Redesigning an antibody against a DUF2187 domain-containing protein

The target, a DUF2187 domain-containing protein from Lactobacillaceae: MAVELKIGDYVAGKKFASLEHDFKGEIEKVYENSVLILIKEFQKADEPIVNEYNHRAVVRKDDAKLIKAAPKPKVVPEKED

The starting binder, an antibody Fv: VH: QVQLVQSGAEVKKPGSSVKVSCKASGGFDPAARHSWVRQAPGQGLEWMGGIIKALDILNYAQKFQGRVTITADESTSTAYMELSSLRSEDTAVYYCARSGIVFSDEDGYYIWGQGTMVTVSS VL: DIQMTQSPSTLSASVGDRVTITCRASQSIKHLLAWYQQKPGKAPKLLIYKASSLQSGVPSRFSGSGSGTEFTLTISSLQPDDFATYYCQQASLSSSTFGGGTKVEIK

This is the structural model for those sequences.
């Protein structure tokens, strides 16, 4: 019973080998098996690596745990593209 | 399976440029690291640079800074490496390689192109 | 750039031998190290990633260990297919460096 992650969701991202600690941030893109997270919260010890990553990380969907869901888009105004 | 197919061998004169292409048959993965590695005859592997489109990251080895340009065209699933101001010591096989979708600094290059021989002769 | 020092540069061994190849990083790379096998005229083949994780399809006689600055690739019982050149690689998000290679030759 997996929660479907979407753009704007605030998530906890599981650390990976370059980072020493888990991080938190907002989903910017959703791929088939992963998400791109804009890192908002991270431990200071990880700052050099976070800077190297341009404050972004791509993690598996299973490694991103929902903290706060993005507001659902309003139905009436819809932007076509 | 995903395959990386590179452009054909090239013979170049000193001072010119070469642009090698690398097409991903299974599609371009913007979250993967797409790297270029070369190997001169009888020599070891030498990393030239890499790109991760999803992270807006583009890095070059110090040795090649200023001479190498790495780009990717997602619409054609093709990565490119251009090396300018060619010298005889740039004679090598040039490989493209791809690492994992996530944690590319944790995964190795599990997919390699077939290599492109570039010969620079005066 | 991080320097990777690989030793030995050449190693003579017989089928059945235990082979150990070492790689030393100029500064800590934690576990961000991969091992490759390359045969003449072929692209490298990934054997080990994250210092000790065996790539799918690689025989279990290959193993990797180490962290920080010292790493080893071990072939527990050398087979005829294992005569090749082996490379270590450190990979961070911003850069990568290969070791100089170890040619494993038949004794």
């Amino acid at each position: 019973m997996a929660v479907e992650l979407k753009i704007g969701d605030y998530v906890a991202g599981k650390k990976f080998a370059s980072l020493e600690h888990d991080f938190k941030g907002e989903i910017e893109k959703v791929y088939e098996n992963s998400v791109l997270i804009l890192i908002k919260e991270f431990q200071k010890a990880d700052e050099p690596i976070v800077n190297e990553y341009n404050h972004r990380a791509v993690v598996r969907k299973d490694d991103a745990k929902l903290i706060k869901a993005a507001p659902k888009p309003k139905v009436v105004p819809e932007k076509e593209d | 399976q995903v395959q990386l197919v590179q452009s054909g061998a090239e013979v170049k004169k000193p001072g010119s440029s070469v642009k090698v292409s690398c097409k991903a048959s299974g599609g371009f993965d913007p979250a993967a690291r797409h790297s270029w590695v070369r190997q001169a005859p009888g020599q070891g592997l030498e990393w030239m640079g890499g790109i991760i489109k999803a992270l807006d990251i583009l890095n070059y080895a110090q040795k090649f800074q200023g001479r190498v340009t790495i780009t990717a065209d997602e619409s054609t699933s093709t990565a490119y490496m251009e090396l300018s101001s060619l010298r005889s010591e740039d004679t090598a096989v040039y490989y493209c390689a791809r690492s994992g979708i996530v944690f590319s600094d944790e995964d190795g290059y599990y997919i390699w192109g077939q290599g492109t021989m570039v010969t620079v002769s005066s | 750039d991080i320097q990777m020092t690989q030793s030995p540069s050449t190693l003579s061994a017989s089928v059945g031998d235990r082979v150990t190849i070492t790689c030393r990083a100029s500064q800590s790379i934690k576990h961000l190290l991969a091992w490759y096998q390359q045969k003449p005229g072929k692209a490298p083949k990934l054997l080990i990633y994250k210092a000790s994780s065996l790539q799918s399809g690689v025989p279990s006689r290959f193993s990797g260990s180490g962290s920080g600055t010292e790493f080893t690739l071990t072939i527990s019982s050398l087979q005829p297919d294992d005569f090749a050149t082996y490379y270590c690689q450190q990979a961070s998000l911003s850069s990568s460096t290969f070791g100089g290679g170890t040619k494993v030759e038949i004794k």

Binder residues carry the prefix HC (heavy chain) or LC (light chain), and unprefixed residues belong to the target. Numbering runs sequentially along each chain. All structures and outcomes are computed rather than measured, so each verdict on binding is a prediction from a modelled interface.

The site centres on a strand running from Arg56 to Arg60, with hydrophobic Ala57, Val58 and Val59 in its middle. Around it lie Ser34, Leu36, the helical Tyr53, and loops bearing Phe16 to Glu20, Tyr31 and Asp63. At the start, the HC loops cover the strand and Tyr31, while the LC reaches Glu20, Glu52 and Tyr53. Each round modifies the current lead, the best design so far, and is compared with it.

Problem: Round 1 changes HC valine 102 to isoleucine and LC leucine 32 to isoleucine. The valine rests on Val58 and Val59, and the leucine grazes Ser18. Is this variant expected to bind worse?

Solution: No, about equally, and the current lead stays. HC Ile102 only brushes Phe16, while LC Ile32 settles against Ala17. Packing lost in one place may be offset in the other.

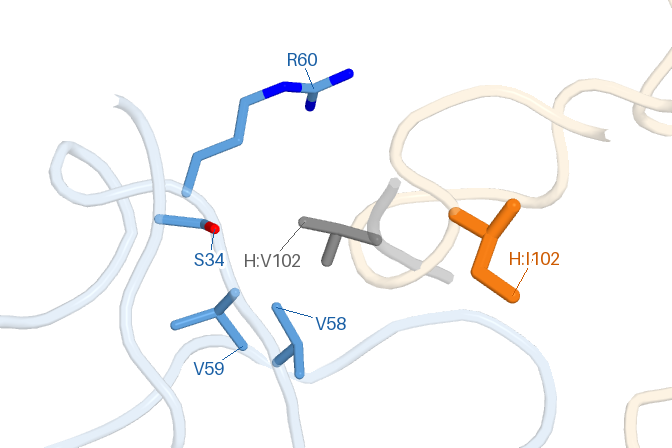
HC valine 102 to isoleucine, with the old side chain gray, the new one orange, and target Ser34, Val58, Val59 and Arg60 blue. Only one of the repeated predictions is pictured each time, with dashes for its possible hydrogen bonds; a bond that most other predictions lack is treated as absent in the text.

Problem: Round 2 changes HC aspartate 105 to serine and LC histidine 31 to arginine. The aspartate lightly touches Ser18 and Tyr53, and the histidine skims Ala17. Should this count as a predicted gain of binding?

Solution: No, the effect is neutral, and neither substitution is kept. Neither new residue holds a contact, and HC Glu106 loses its hydrogen bond to the Ala17 backbone. These interactions probably contribute little.

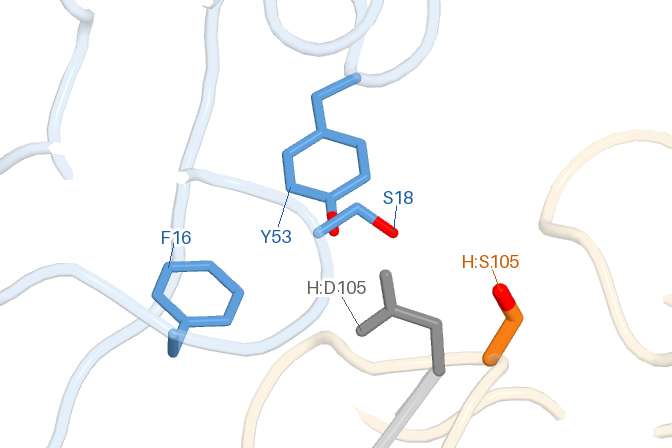
HC aspartate 105 to serine, with target Phe16, Ser18 and Tyr53.

Problem: Round 3 changes HC aspartate 56 to glycine, removing a side chain that just reaches Asn54. Does this sacrifice predicted binding strength?

Solution: No, strength is preserved in the model, and the current lead is unchanged. The glycine makes no lasting contact, which suggests that the aspartate is dispensable.

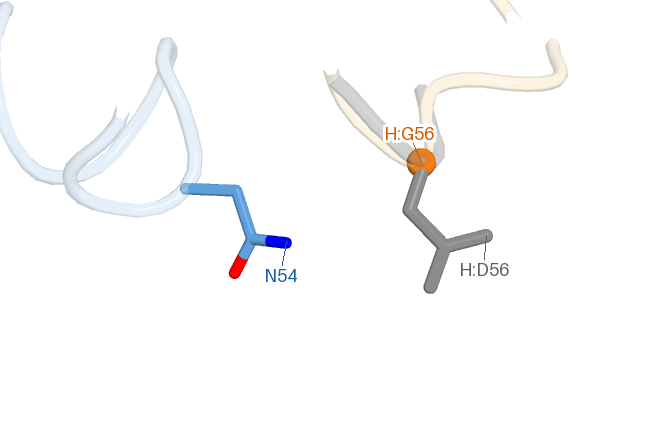
HC aspartate 56 to glycine, with target Asn54.

Problem: Round 4 changes HC aspartate 56 to serine and HC isoleucine 57 to valine. The aspartate grazes Asn54, and the isoleucine lies against Tyr53. Is the variant predicted to bind more strongly?

Solution: No, it appears comparable and is set aside. Both contacts survive, so the shorter valine seems to offer the Tyr53 ring enough hydrophobic surface.

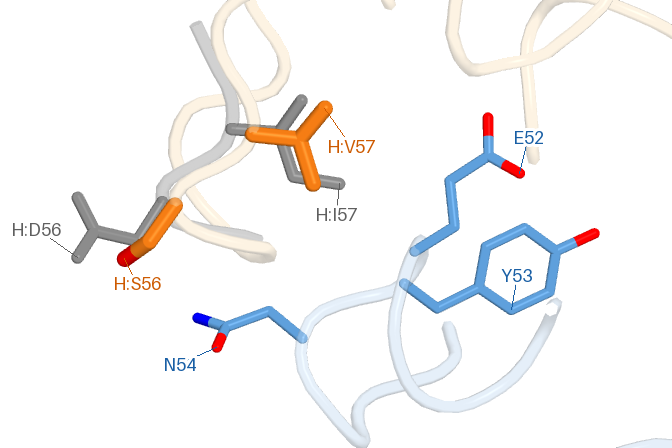
HC aspartate 56 to serine and HC isoleucine 57 to valine, with target Glu52, Tyr53 and Asn54.

Problem: Round 5 changes HC valine 102 to serine, placing a polar group where the valine meets Val58 and Val59. Does predicted binding improve?

Solution: It appears not; the result is much the same, and valine stays. The serine only skims Phe16, Val58, Val59 and Arg60. Together with round 1, this suggests that close packing here is not essential.

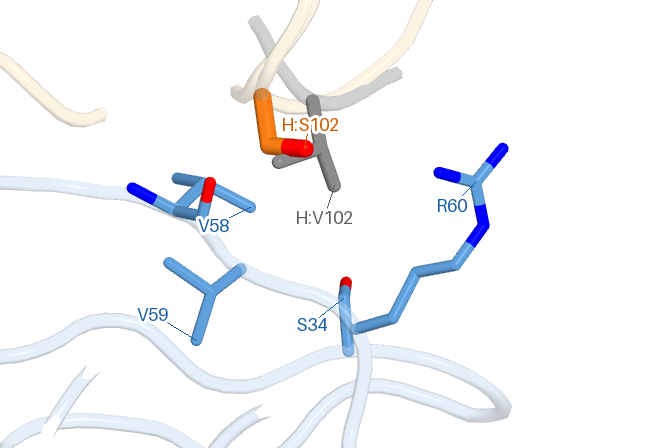
HC valine 102 to serine, with target Ser34, Val58, Val59 and Arg60.

Problem: Round 6 changes HC alanine 31 to methionine and HC glutamate 106 to tryptophan. The alanine sits on Val58, while the glutamate leans on Ala17 and hydrogen-bonds to its backbone. Is this variant expected to bind worse?

Solution: Yes, worse, and it is dropped. It cannot be placed reliably on the target, so its contacts are unknown. Both replacements are bulkier, and either might crowd the interface.

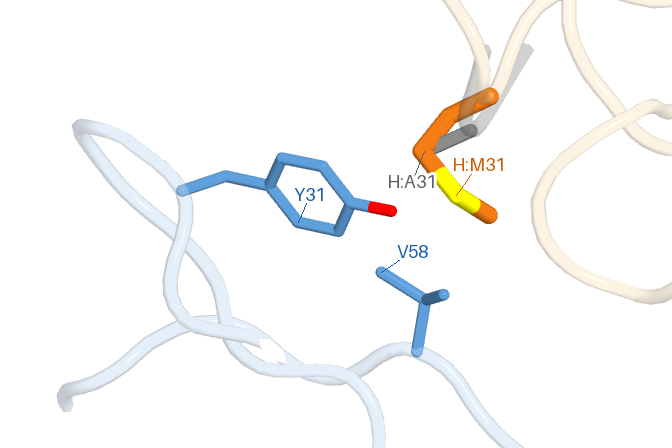
HC alanine 31 to methionine, with target Tyr31 and Val58.

Problem: Round 7 changes HC phenylalanine 103 to tyrosine, adding a hydroxyl to a CDR-H3 ring that contacts Phe16 and Val59. Is this a gain-of-binding variant in the model?

Solution: No, predicted binding is about level, and the current lead stays. The tyrosine lies against Ser34 and Val58 instead, and HC Glu106 lets go of Ala17. The new packing may roughly replace the old.

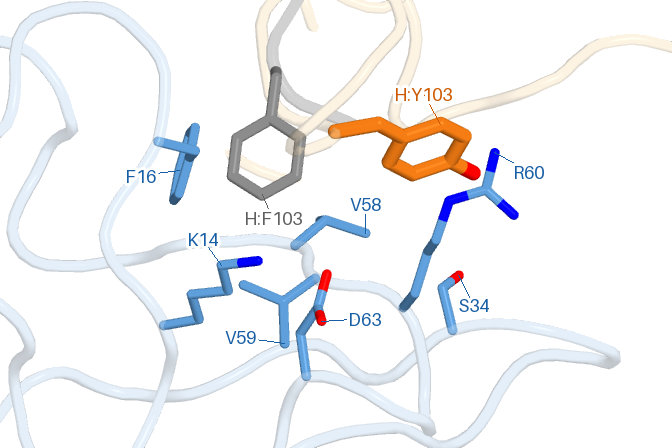
HC phenylalanine 103 to tyrosine, with target residues including Phe16, Ser34, Val58 and Val59.

Problem: Round 8 changes HC alanine 31 to methionine and HC isoleucine 57 to glutamine. The old residues rest on Val58 and Tyr53, respectively. Does the pair sacrifice predicted binding strength?

Solution: Yes, it does, and it is discarded. No dependable bound structure emerges. HC Met31 is shared with round 6, hinting at limited room beside Val58, though neither round tests it alone.

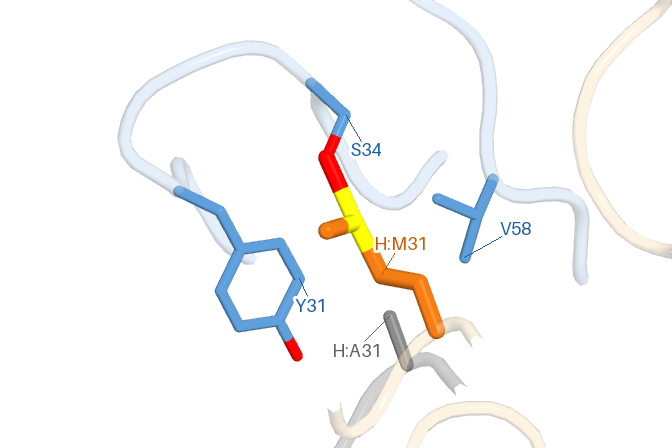
HC alanine 31 to methionine, with target Tyr31, Ser34 and Val58.

Problem: Round 9 changes LC lysine 30 to arginine. The lysine, in CDR-L1, forms a salt bridge with Glu20. Is the variant predicted to bind more strongly?

Solution: No, it appears comparable, and lysine stays. The arginine keeps the charge but only brushes Ser18 and Glu20, and HC Glu106 loses its hold on Ala17. The contacts do not explain why these losses cost so little.

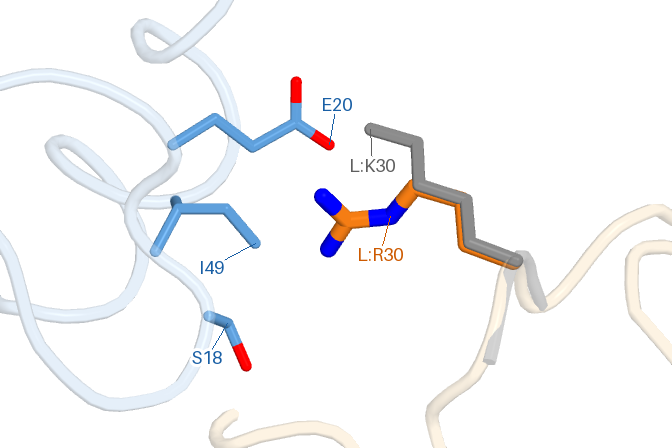
LC lysine 30 to arginine, with target Ser18, Glu20 and Ile49 and the old binder overlaid on the new pose.

Problem: Round 10 changes HC phenylalanine 103 to glutamate and HC tyrosine 109 to leucine. The phenylalanine contacts Phe16 and Val59, while the tyrosine has no regular partner on the target. Is the binder improved in the model?

Solution: It appears so, and both substitutions enter the current lead. HC Glu103 lies against Arg60, and HC Glu106 trades Ala17 for a salt bridge with that arginine. A more acidic loop plausibly suits the positive Arg60, despite possible repulsion between HC Glu103 and nearby Asp63. HC Leu109 holds no contact, but its share in the gain cannot be separated.

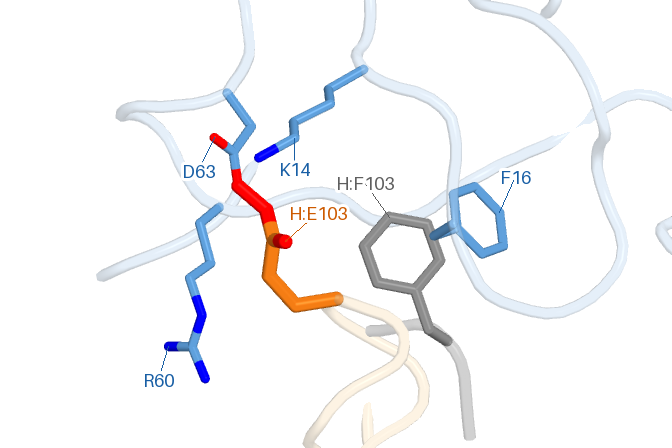
HC phenylalanine 103 to glutamate, with target Lys14, Phe16, Arg60 and Asp63 and the old binder overlaid on the new pose.

Problem: Round 11 changes HC alanine 54 to methionine and HC isoleucine 101 to tyrosine. The alanine sits against Tyr31, and the isoleucine grazes Val58. Is this variant expected to bind worse?

Solution: Yes, far worse, and the current lead stands. The model finds no trustworthy binding arrangement. Either larger side chain might hold the HC loops away from the target.

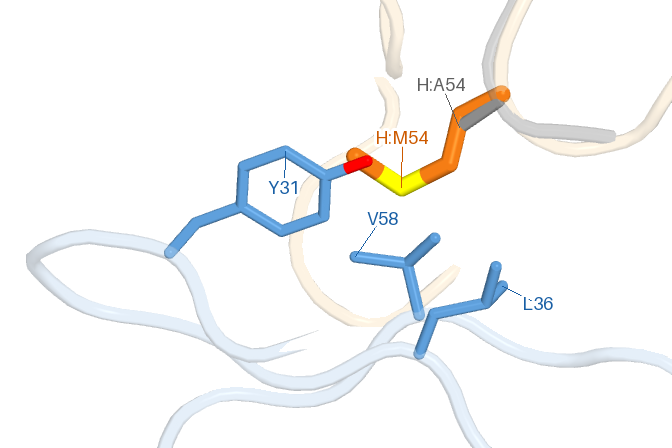
HC alanine 54 to methionine, with target Tyr31, Leu36 and Val58.

Problem: Round 12 changes HC alanine 54 to phenylalanine and HC glutamate 106 to aspartate. The alanine contacts Tyr31, and the glutamate pairs with the charge of Arg60. Should this count as a predicted gain of binding?

Solution: No, it is a large predicted loss, and neither substitution is kept. The complex is too uncertain to show contacts. The added ring may collide with Tyr31, or the shorter acid may fall short of Arg60.

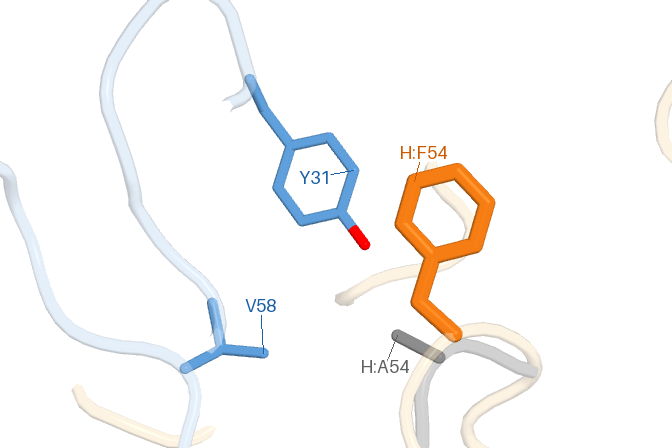
HC alanine 54 to phenylalanine, with target Tyr31 and Val58.

Problem: Round 13 changes HC isoleucine 101 to valine and LC leucine 93 to arginine. The isoleucine skims Val58, and the leucine rests on Glu52 and Tyr53. Does this sacrifice binding strength in the model?

Solution: No, predicted strength improves, and both substitutions are carried forward. HC Val101 nestles against Ser34, Val59 and Arg60. LC Arg93 still leans on Tyr53 and adds hydrogen bonds to the backbones of Tyr53 and Arg56. Elsewhere, HC Ser104 gains a hydrogen bond to the Arg60 backbone, while the backbones of HC Leu55 and LC Ser94 lose theirs to Asn54 and Glu52, respectively. The smaller valine may let CDR-H3 sit closer, and arginine suits exposed backbone carbonyls, so either or both could be responsible.

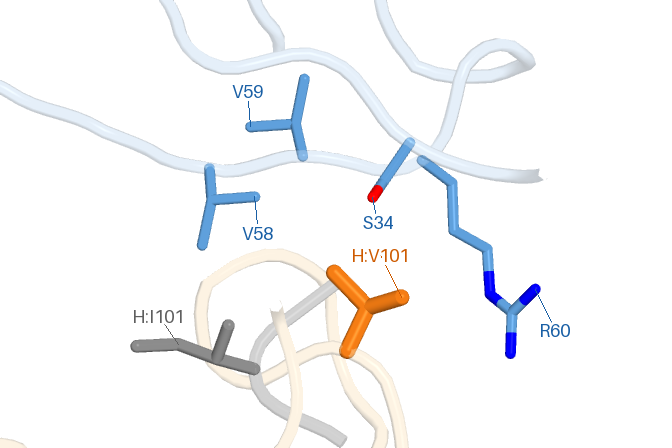
HC isoleucine 101 to valine, with target Ser34, Val58, Val59 and Arg60 and the old binder overlaid on the new pose.

Problem: Round 14 changes LC leucine 32 to tryptophan and LC serine 94 to leucine. LC Leu32 now rests on Ala17, and the serine no longer has a stable contact. Is the variant predicted to bind more strongly?

Solution: No, it appears to bind far more weakly and is dropped. Its position on the target is unresolved. Tryptophan may be too large beside Ala17, although LC Leu94 could also disturb its own loop.

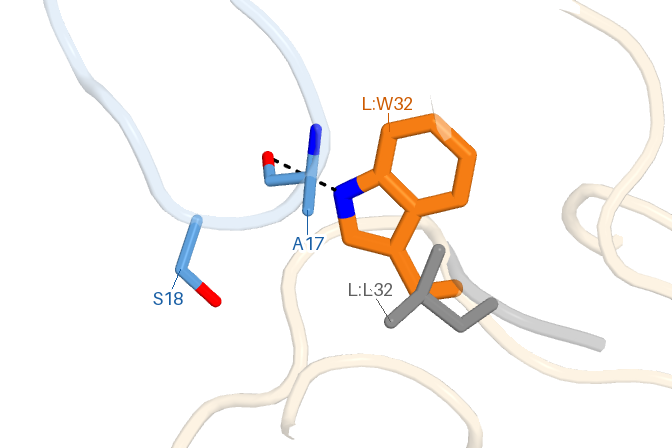
LC leucine 32 to tryptophan, with target Ala17 and Ser18.

Problem: Round 15 changes HC valine 101 to methionine and LC leucine 32 to tyrosine. The valine fits against Ser34, Val59 and Arg60, and the leucine against Ala17. Does this improve the binder?

Solution: It appears not; predicted binding worsens sharply, and the current lead stays. No reliable complex is available to inspect. Both substitutions enlarge residues already in contact, so crowding is a reasonable guess.

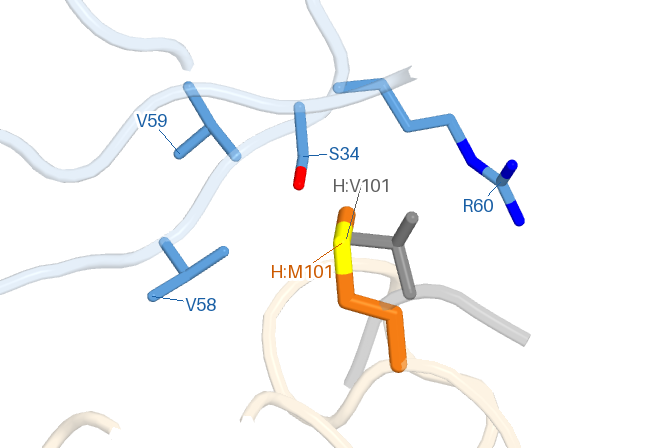
HC valine 101 to methionine, with target Ser34, Val58, Val59 and Arg60.

Problem: Round 16 changes HC isoleucine 57 to leucine. In the current lead, this CDR-H2 residue has no persistent contact with the target. Is the variant expected to bind worse?

Solution: No, better, and it becomes the current lead. The leucine has no lasting contact either, so direct interactions do not explain the gain. Its different branching might affect the shape of the loop.

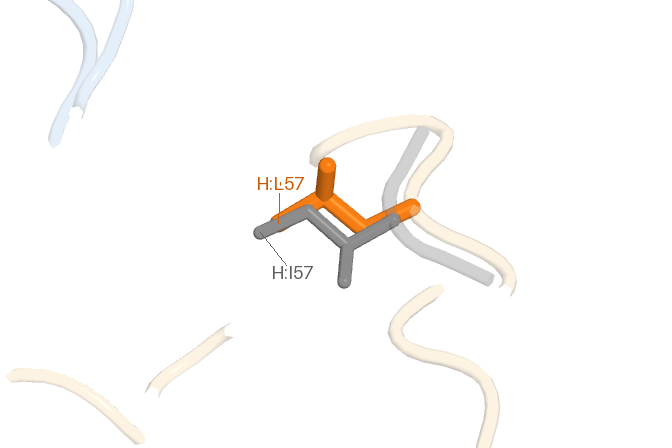
HC isoleucine 57 to leucine, with no target residue near enough to draw.

Problem: Round 17 changes LC leucine 32 to tryptophan and LC serine 95 to proline. The leucine lies on Ala17, and the serine has no regular target partner. Is this a gain-of-binding variant in the model?

Solution: No, predicted binding falls steeply, and the pair is discarded. LC Trp32 contacts Ala17 and hydrogen-bonds to its backbone, but the binder shifts. HC Leu55 picks up Tyr53 and Ala57, and HC Leu57 reaches Tyr53. Meanwhile, HC Glu103 loses the packing it by now has against Ala57 and Val58, along with its main-chain hydrogen bond to Val58. Either the bulky ring or the rigid proline may drive the shift, and the added contacts apparently cannot replace that hold on the strand.

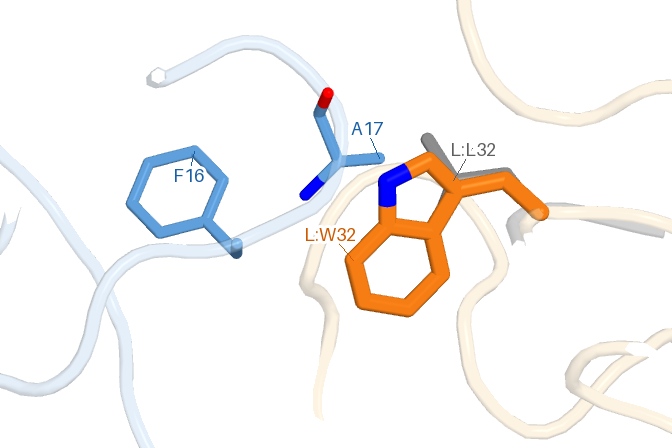
LC leucine 32 to tryptophan, with target Phe16 and Ala17 and the old binder overlaid on the new pose.

Problem: Round 18 changes HC proline 30 to phenylalanine and HC glutamate 106 to tyrosine. The proline sits on Tyr31, while the glutamate no longer holds a stable contact. Does this sacrifice predicted binding strength?

Solution: Yes, a great deal, and neither substitution is kept. The model cannot settle on a bound structure. Replacing proline might loosen CDR-H1 or crowd Tyr31, and removing the acid might weaken attraction to Arg60.

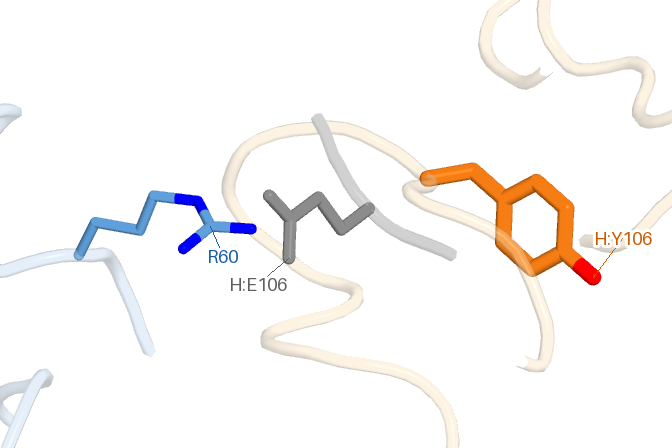
HC glutamate 106 to tyrosine, with target Arg60.

The best design overall is the one from round 16: VH: QVQLVQSGAEVKKPGSSVKVSCKASGGFDPAARHSWVRQAPGQGLEWMGGIIKALDLLNYAQKFQGRVTITADESTSTAYMELSSLRSEDTAVYYCARSGVVESDEDGLYIWGQGTMVTVSS VL: DIQMTQSPSTLSASVGDRVTITCRASQSIKHLLAWYQQKPGKAPKLLIYKASSLQSGVPSRFSGSGSGTEFTLTISSLQPDDFATYYCQQASRSSSTFGGGTKVEIK

It carries HC Leu57, HC Val101, HC Glu103, HC Leu109 and LC Arg93. It is predicted to bind far better than the starting design, with moderate confidence in the modelled interface.

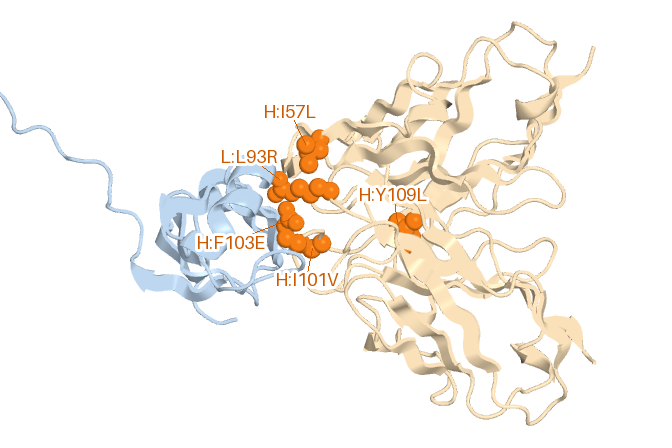
The whole final complex, with the target pale blue, the binder pale orange, and side chains that differ from the start as orange spheres.

The predictions favor a binder that lays CDR-H3 closely along the target strand. A compact HC Val101 fits against Ser34, Val59 and Arg60. HC Glu103 lies against Phe16 and Ala57 to Val59 and pairs its backbone with that of Val58, so its role seems to go beyond charge. The small, polar HC Ser104 hydrogen-bonds to Asp63 and the Arg60 backbone.

Around this core, the favored design keeps small nonpolar residues, with HC Pro30 and HC Ala54 on Tyr31 and HC Ala31 on Val58. Aliphatic side chains add packing, HC Leu55 against Arg56 and Val58 and LC Leu32 against Ala17, and leucine is preferred to isoleucine at HC 57. Long basic side chains supply polar contacts, LC Lys30 to Ser18 and Glu20 and LC Arg93 to the backbones of Tyr53 and Arg56.

HC positions 56, 102 and 105 appear tolerant, at least in the starting design. The predictions argue against added bulk at HC 30, 31, 54, 101 and 106 and against aromatic rings at LC 32, although each of these warnings rests on paired substitutions. They also disfavor gaining contacts at the edge of the site at the cost of the fit along the strand.